# Nanobody substitutions against a purine nucleoside phosphorylase

The nanobody covered a patch of purine nucleoside phosphorylase from Pseudomonadota made of two helical segments and the strands and loops beside them. This surface mixed hydrophobic side chains with charged and polar ones. Every structure and outcome described here was computed, and none was measured in an experiment.

Target sequence: MTDEHRLTHPDWPVPSQVHAIITTRVGGSSRGAFQGLNLASHVGDDPKKVAANRLELERLANLPSQPVWLNQTHSTQVIAADSNIGLLTEHQSGVQKEQQASHHNNSNTALDADASVSSSSNVVCCVLTADCLPILLTNQQGDWVAAIHAGWRGLLNGIIENTLSQYSSSTHELLAWLGPAISQAKFEVGAEVRQMFLSQNASDDVFFKVSGEKYLADLYGIARRKLNQQHVDVYGGDYCTYQQPELFYSYRRDGETGRMASLIWFDRIN

Starting nanobody: QVQLVETGGGLVQPGGSLRLSCTASGFTIKYKDMTWYRQAPGKQRELVAVIYSSRGTANYTDSVRGRFTISRDNTKNMVYLQMNSLKPEDTAVYYCNVFGGDSWGQGTQVTVSS

Predicted starting complex, target first:
Amino acid sequence: MTDEHRLTHPDWPVPSQVHAIITTRVGGSSRGAFQGLNLASHVGDDPKKVAANRLELERLANLPSQPVWLNQTHSTQVIAADSNIGLLTEHQSGVQKEQQASHHNNSNTALDADASVSSSSNVVCCVLTADCLPILLTNQQGDWVAAIHAGWRGLLNGIIENTLSQYSSSTHELLAWLGPAISQAKFEVGAEVRQMFLSQNASDDVFFKVSGEKYLADLYGIARRKLNQQHVDVYGGDYCTYQQPELFYSYRRDGETGRMASLIWFDRIN
Amino acid sequence: QVQLVETGGGLVQPGGSLRLSCTASGFTIKYKDMTWYRQAPGKQRELVAVIYSSRGTANYTDSVRGRFTISRDNTKNMVYLQMNSLKPEDTAVYYCNVFGGDSWGQGTQVTVSS
Repeated sequence: MTDEHRLTHPDWPVPSQVHAIITTRVGGSSRGAFQGLNLASHVGDDPKKVAANRLELERLANLPSQPVWLNQTHSTQVIAADSNIGLLTEHQSGVQKEQQASHHNNSNTALDADASVSSSSNVVCCVLTADCLPILLTNQQGDWVAAIHAGWRGLLNGIIENTLSQYSSSTHELLAWLGPAISQAKFEVGAEVRQMFLSQNASDDVFFKVSGEKYLADLYGIARRKLNQQHVDVYGGDYCTYQQPELFYSYRRDGETGRMASLIWFDRIN
Repeated sequence: QVQLVETGGGLVQPGGSLRLSCTASGFTIKYKDMTWYRQAPGKQRELVAVIYSSRGTANYTDSVRGRFTISRDNTKNMVYLQMNSLKPEDTAVYYCNVFGGDSWGQGTQVTVSS
């Protein structure tokens, strides 16, 4: 009923043609373990409910095109969303929409990646999360956007670095928004995870707090370090998906659950 | 140009306290993550504490957690490190910086000795 809690909007100093939207679980048609606005088709929810929720998102956010959905595998792979529009548009056009309703297996054309970038207007970069860190990127001119899905494996293995390498100019021009993820207070990891980060950068020790035989890891802090080292201005990171169940799905809290989406695009400037 | 001036160091006995201050100029700290590092003789500079620009959330190495508190005053463009229950292994030159910054001040010496 209340649209106030369905979407959140980054409060960051980007050009007015840049649009960034982060969904919550509020609204939508999914039930049970997926109650609300579940946007993920691969988590065990009813495909008809997910399709309805995705259409609701397009209306609520006034999206200029269908989001470029990714098959996220906790990798470091980055795709150019605008370079793949032709293939995806064939499956998402009016004719393809009719055929897609008849052939529900079109998800096999989704590209394996954990981030996407675009230099083209009206291309919607998108990632799905329930605890992993969504990162939205744009530049000071507002003509380049990216979305990153960053769990601890992607952070360790370089998803941020790989995504930033796609930007052809100085990373000093970039701004990042850290969307809702699991906070350090609830993100318990084994000592082996900590050791892997410390072997790469000993100063990452500040992001791991001892908790018995395990550690509480600060995904926000690790991402901030990586972005700051590339001179990207960083904003957001004020939520905890685990501690705010009224707003967010959390895999660590609930196991089987839905996903929020984080979306970014820019308009053509008149 | 970024300038960072650290003050407040000194000689203190084990168990004592010091409050370090960092004055930043050439930029505003309001939207920056700020840090304290330390460098003991013969060792590499190590990150000790970080305070994020959003909500002032902070993080620490385990060796100082519960004893040190990083804070910020955006209106004065200053960062602080309150150091309590000091130990001889805390002896070092302390530096503040923007997280990811390459410009370093002179630092301030903290010596914990009986």

Residues are numbered sequentially along each chain, without an antibody numbering scheme. Each mutant was made from, and compared with, the best design so far, called the reference. The starting nanobody was the first reference.

Mutant 1. D33M/F99P was predicted to bind far more weakly. In the reference, Asp33 of CDR1 formed a salt bridge with target Arg224 and a hydrogen bond with Asn228, while Phe99 of CDR3 lay against target Phe207, Arg225 and Asn228. The mutant had no reliable placement on the target. Methionine cannot pair with a charge and proline restricts the backbone, so either could have been responsible.

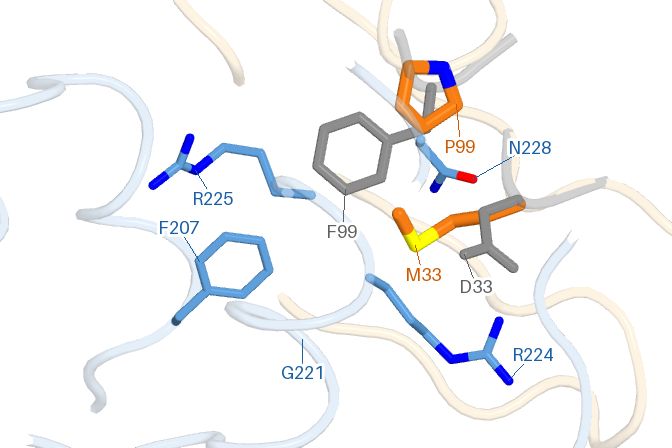
D33M/F99P laid onto the reference pose near target Phe207, Arg224 and Asn228, with old side chains gray, new ones orange and target residues blue. Dashes in these pictures mark polar contacts in a single prediction; only those that persist from model to model count as bonds in the text.

Mutant 2. V50M was expected to reduce affinity sharply. Val50 of CDR2 only grazed target Val206 and Phe207, yet with methionine there the complex could not be modelled with confidence. So light a contact does not explain the loss, although the longer side chain may have lacked room.

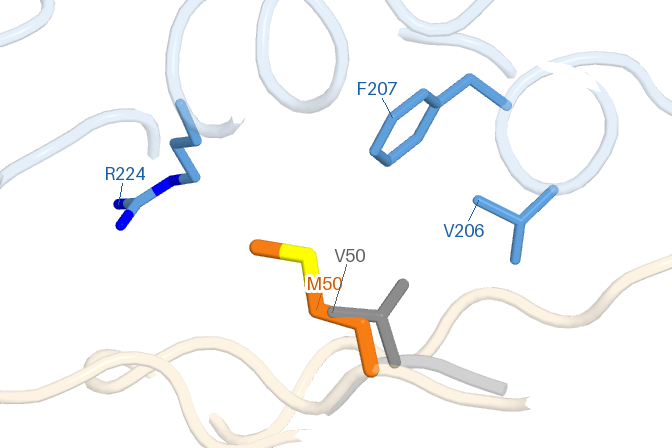
V50M with target Val206, Phe207 and Arg224.

Mutant 3. For D33E/Y52G, much weaker binding was predicted, and no dependable pose emerged. Tyr52 of CDR2 had rested against target Gly221 and Arg224 and hydrogen-bonded to Asp218, none of which glycine has a side chain to do. Glutamate kept the charge of the binder's Asp33 with a longer reach, but its effect could not be separated from the loss of the ring.

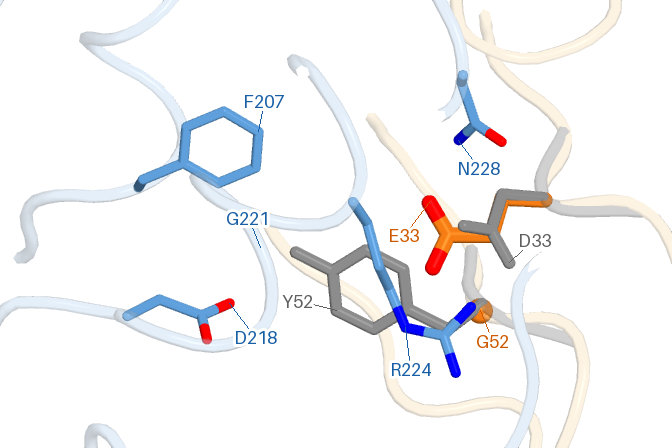
D33E/Y52G laid onto the reference pose near target Asp218, Gly221, Arg224 and Asn228.

Mutant 4. Y52W/R55E was predicted to bind much more weakly, with its position on the target left uncertain. Tryptophan is bulkier than the binder's Tyr52 and lacks the hydroxyl suited to target Asp218. Arg55 of CDR2 had lain against target Asp238, where a glutamate might be repelled. Either substitution could have done the damage.

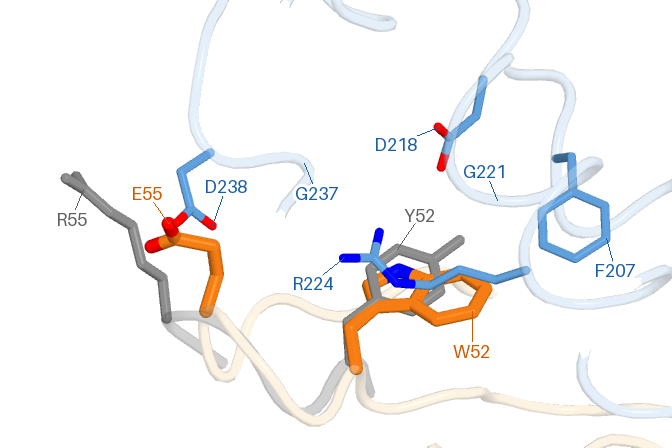
Y52W/R55E with target Asp218, Gly221, Arg224 and Asp238.

Mutant 5. A large reduction in affinity was expected for S53G/N59H, which gave no trustworthy complex. In CDR2, Ser53 had only brushed target Arg224 and Val234, whereas Asn59 had hydrogen-bonded to target Gln184, Asp218 and the backbone of Val206. A histidine ring would probably struggle to reproduce that network, though the glycine could also have loosened the loop.

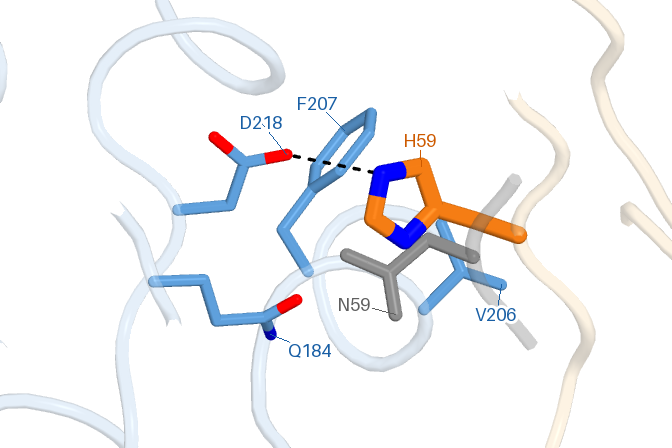
N59H with target Gln184, Val206 and Asp218.

Mutant 6. Y52I alone was predicted to weaken binding greatly, and the nanobody no longer had a well-defined pose. Isoleucine is hydrophobic, but it offers neither a flat ring for target Gly221 and Arg224 nor a hydrogen bond for Asp218. The binder's Tyr52 therefore seemed to supply more than nonpolar bulk.

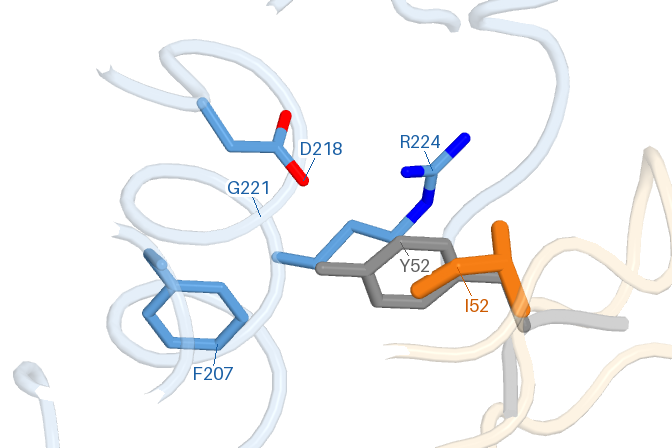
Y52I with target Phe207, Asp218, Gly221 and Arg224.

Mutant 7. S54E/N59S was expected to reduce affinity severely. Ser54 of CDR2 had hydrogen-bonded to target Arg224, Asp238 and the backbone of Gly236. Glutamate would bring a long, acidic side chain next to that aspartate, while serine at binder position 59 might be too short to span target Gln184, Asp218 and Val206. Without a credible pose, neither explanation could be checked.

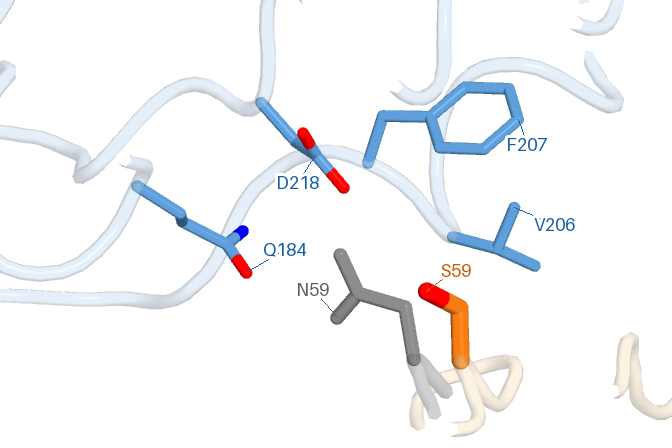
N59S with target Gln184, Val206, Phe207 and Asp218.

Mutant 8. With S54R, the nanobody was predicted to bind far more weakly and could not be placed reliably. Arginine might have paired with target Asp238, but it is much larger than serine and shares the charge of nearby target Arg224. Close hydrogen bonding by a small side chain appeared to suit this site better.

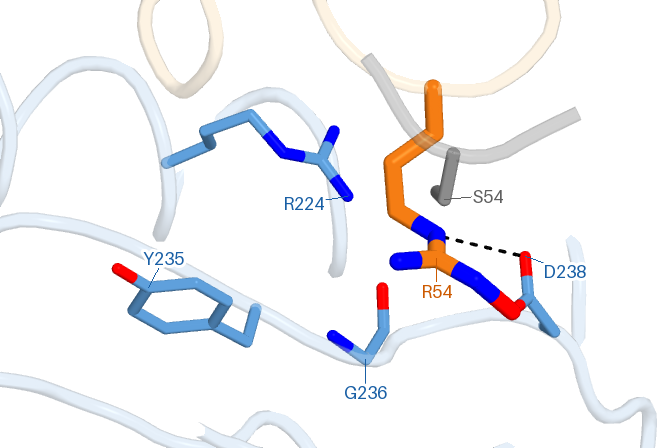
S54R with target Arg224, Gly236 and Asp238.

Mutant 9. D33Q was expected to reduce affinity greatly, and its binding mode was unresolved. Glutamine can still form hydrogen bonds, but it is longer than aspartate and cannot make the salt bridge to target Arg224. This single substitution suggested that binder position 33 needed the charge, the short reach or both.

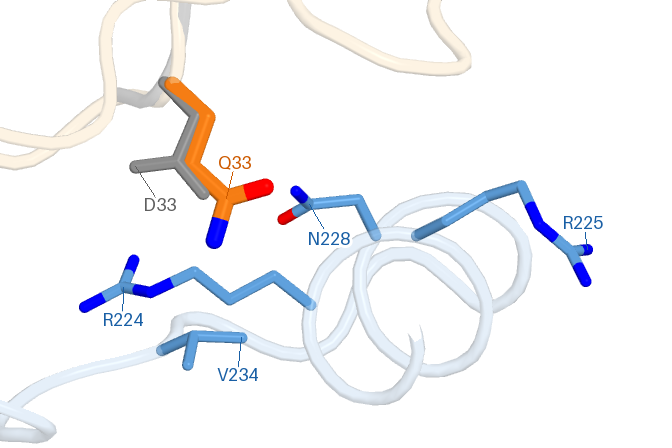
D33Q laid onto the reference pose near target Arg224, Arg225 and Asn228.

Mutant 10. Predicted binding was much weaker for D33M/G100F, again without a convincing pose. Gly100 of CDR3 had made only glancing contact with target Asn228 and His231. Methionine removed the binder's charged partner for target Arg224, which could have been enough to explain the loss, so the pair said little about the phenylalanine.

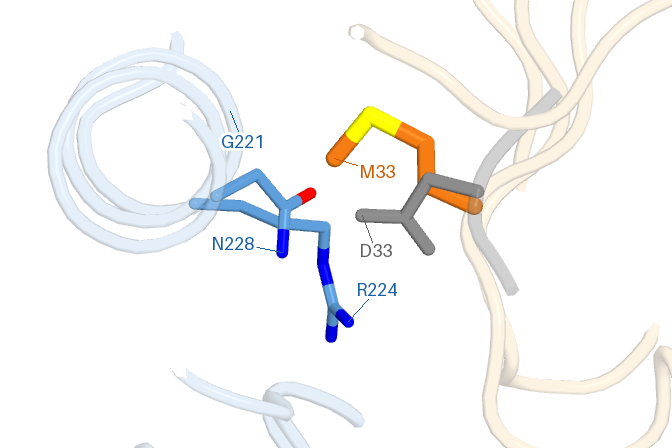
D33M with target Gly221, Arg224 and Asn228.

Mutant 11. Y31A/S54Q was predicted to bind far more weakly. Tyr31 of CDR1 had skimmed target Val234 and Tyr235, and the alanine settled against Asp233 and Tyr235. The binder's Gln54 only brushed target Arg224, Gly236 and Asp238, losing the hydrogen bonds that serine had made. That loss was a plausible cause, though not an isolated one. A new salt bridge from binder Arg55 to target Asp238 and added packing of binder Asp33 against target Asn228 did not compensate.

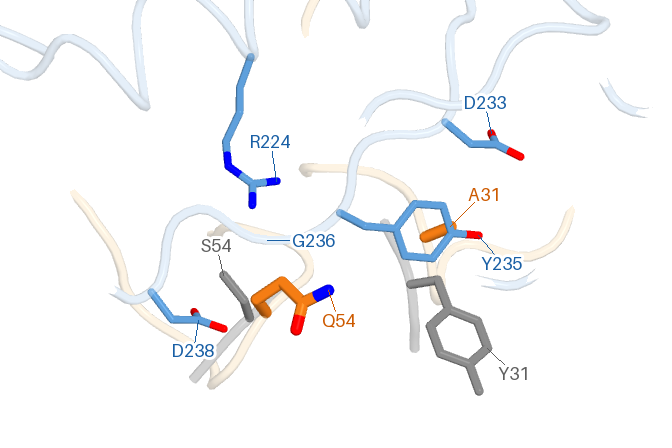
Y31A/S54Q with target Arg224, Asp233, Tyr235, Gly236 and Asp238.

Mutant 12. R55A/G100F was expected to enhance affinity. The binder's Ala55 gave up the contact with target Asp238 and made no lasting replacement. Phe100, in place of a glycine that had hardly reached the target, lay against Arg225, Asn228 and Gln229 on the target helix. An aromatic ring can cover the nonpolar stems of such side chains, which may explain the gain, although neither substitution was tried alone. Both were carried forward in the new reference.

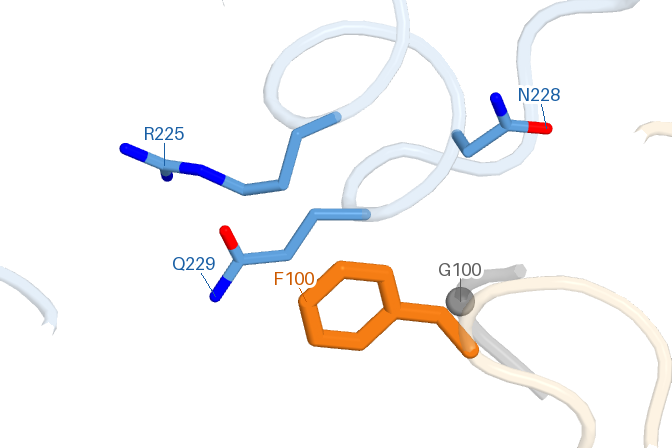
G100F with target Arg225, Asn228 and Gln229.

Mutant 13. T57R left predicted affinity essentially unchanged. Thr57 of CDR2 had no persistent contact with the target, and the arginine formed a salt bridge with target Asp218. The cost of desolvating and ordering a flexible side chain may have cancelled the benefit. The reference kept its threonine.

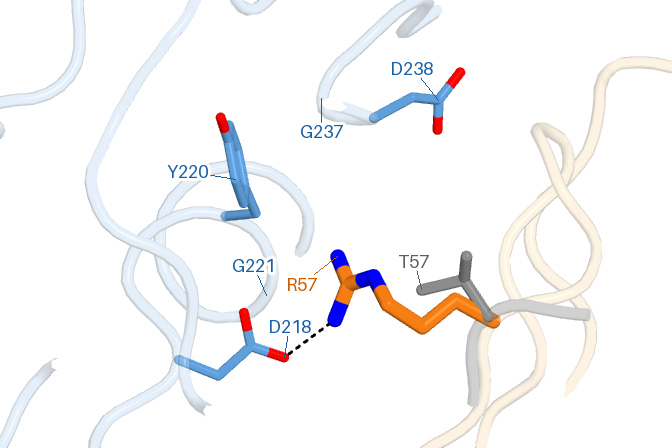
T57R with target Asp218, Tyr220 and Asp238.

Mutant 14. D33Y/F99I was expected to reduce affinity steeply and yielded no reliable complex. Tyrosine put a large neutral ring where the binder's aspartate had paired with target Arg224, and isoleucine replaced the ring that had met target Phe207, Arg225 and Asn228. Given the result for D33Q, losing the aspartate might have sufficed.

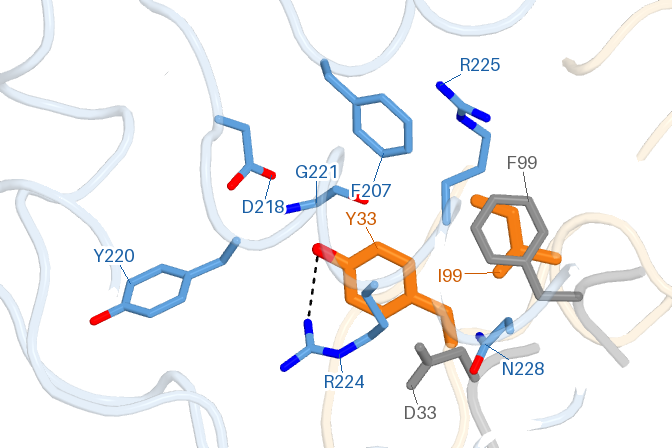
D33Y/F99I with target Phe207, Arg224, Arg225 and Asn228.

Mutant 15. D33H/F99Y, too, was predicted to bind much more weakly, with an uncertain pose. Tyrosine preserved the aromatic ring at binder position 99, but histidine offered target Arg224 no negative charge. As in mutants 1 and 14, the change at position 99 could not be judged apart from the loss of the binder's Asp33.

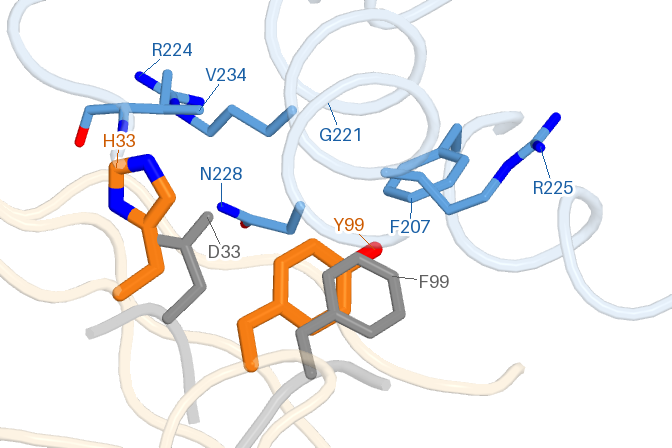
D33H/F99Y with target Phe207, Arg224, Arg225 and Asn228.

Mutant 16. F99N was predicted to bind far more tightly. Where the binder's Phe99 had lain against target Phe207, Arg225 and Asn228, the asparagine both touched and hydrogen-bonded to Asn228. Elsewhere, binder Val50 and Thr61 gained packing against target Val206 and Asp205, respectively, and binder Ser53 gained a hydrogen bond to target Arg224. In CDR1, Tyr31 lost its contact with target Tyr235, and Lys32 its salt bridge to target Asp233. The smaller, polar side chain may have let the nanobody settle differently, with its neighbour Phe100 now reaching target Phe207. This mutant became the reference.

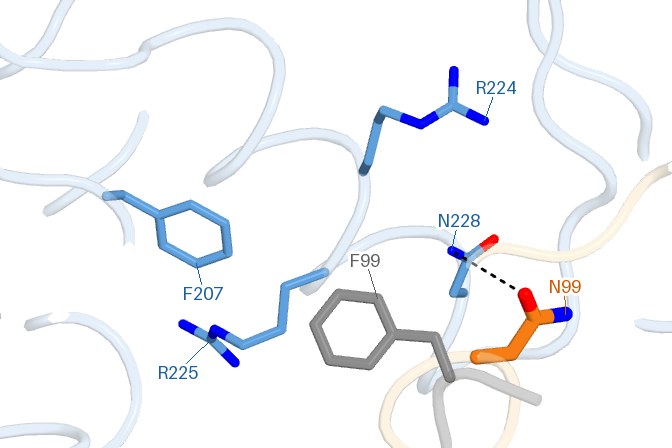
F99N with target Phe207, Arg224, Arg225 and Asn228.

Mutant 17. Y52H/S54T was expected to reduce affinity by a wide margin. The binder's His52 touched and hydrogen-bonded to target Arg224, but lacked the tyrosine's packing against Phe207 and Gly221 and its bond to Asp218. Binder Thr54 merely grazed target Arg224 and Gly236, without the serine's bonds to the Gly236 backbone and Asp238. Framework Thr61 and Asp62 also lost their packing against target Asp205 and Lys209, respectively. The loss could not be assigned to either substitution, and neither was kept.

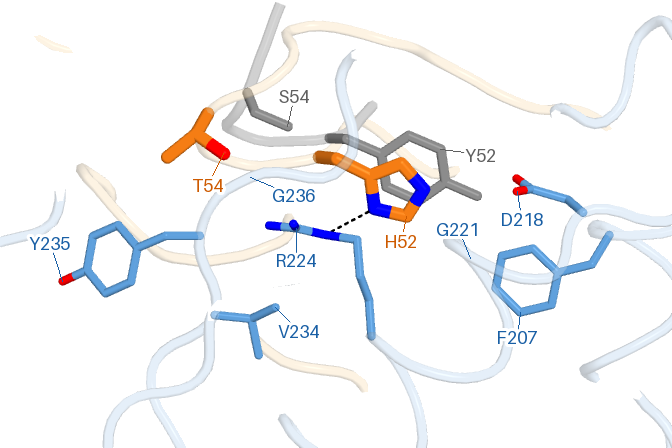
Y52H/S54T with target Phe207, Asp218, Gly221, Arg224 and Gly236.

The best design overall was mutant 16, which carried R55A/F99N/G100F. It had a confidently modelled interface and was predicted to bind far more tightly than the starting nanobody.

Final nanobody: QVQLVETGGGLVQPGGSLRLSCTASGFTIKYKDMTWYRQAPGKQRELVAVIYSSAGTANYTDSVRGRFTISRDNTKNMVYLQMNSLKPEDTAVYYCNVNFGDSWGQGTQVTVSS

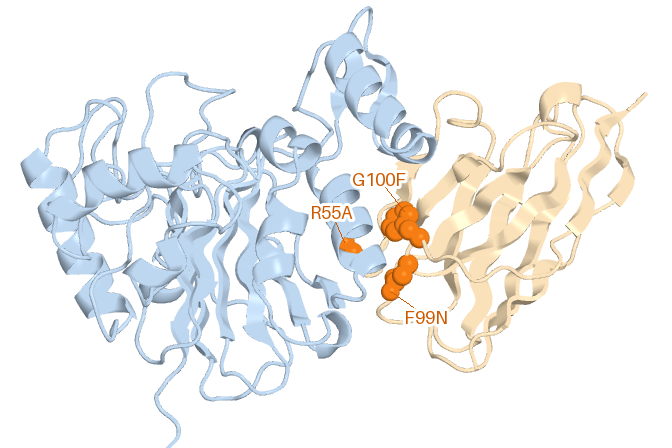
The whole final complex, with the target pale blue, the binder pale orange and the side chains that differ from the start shown as orange spheres.

The predictions favored a binder built around target Arg224 and Asp218. Binder Asp33 supplied a short acidic partner for the arginine, Tyr52 lay over target Phe207, Gly221 and Arg224 while bonding to Asp218, and the small Ser54 bonded to target Gly236 and Asp238. Single substitutions supported keeping all three, along with the compact Val50 beside target Val206. Binder Asn59, which linked target Gln184, Val206 and Asp218, also looked worth keeping, though it was only changed in pairs. Framework Leu47, Thr61, Asp62 and Arg65 extended the interface across target Ser203, Asp205, Val206, Lys209 and Val210.

In CDR3, the predictions favored a small amide at position 99 facing target Asn228, next to an aromatic ring at position 100 covering target Phe207, Arg225 and Gln229. Arginine was dispensable at binder position 55 when Phe100 was present, and brought no benefit at position 57. The changes to avoid, by these predictions, were removing the acid at binder position 33, replacing Tyr52, and enlarging the side chains at positions 50 and 54.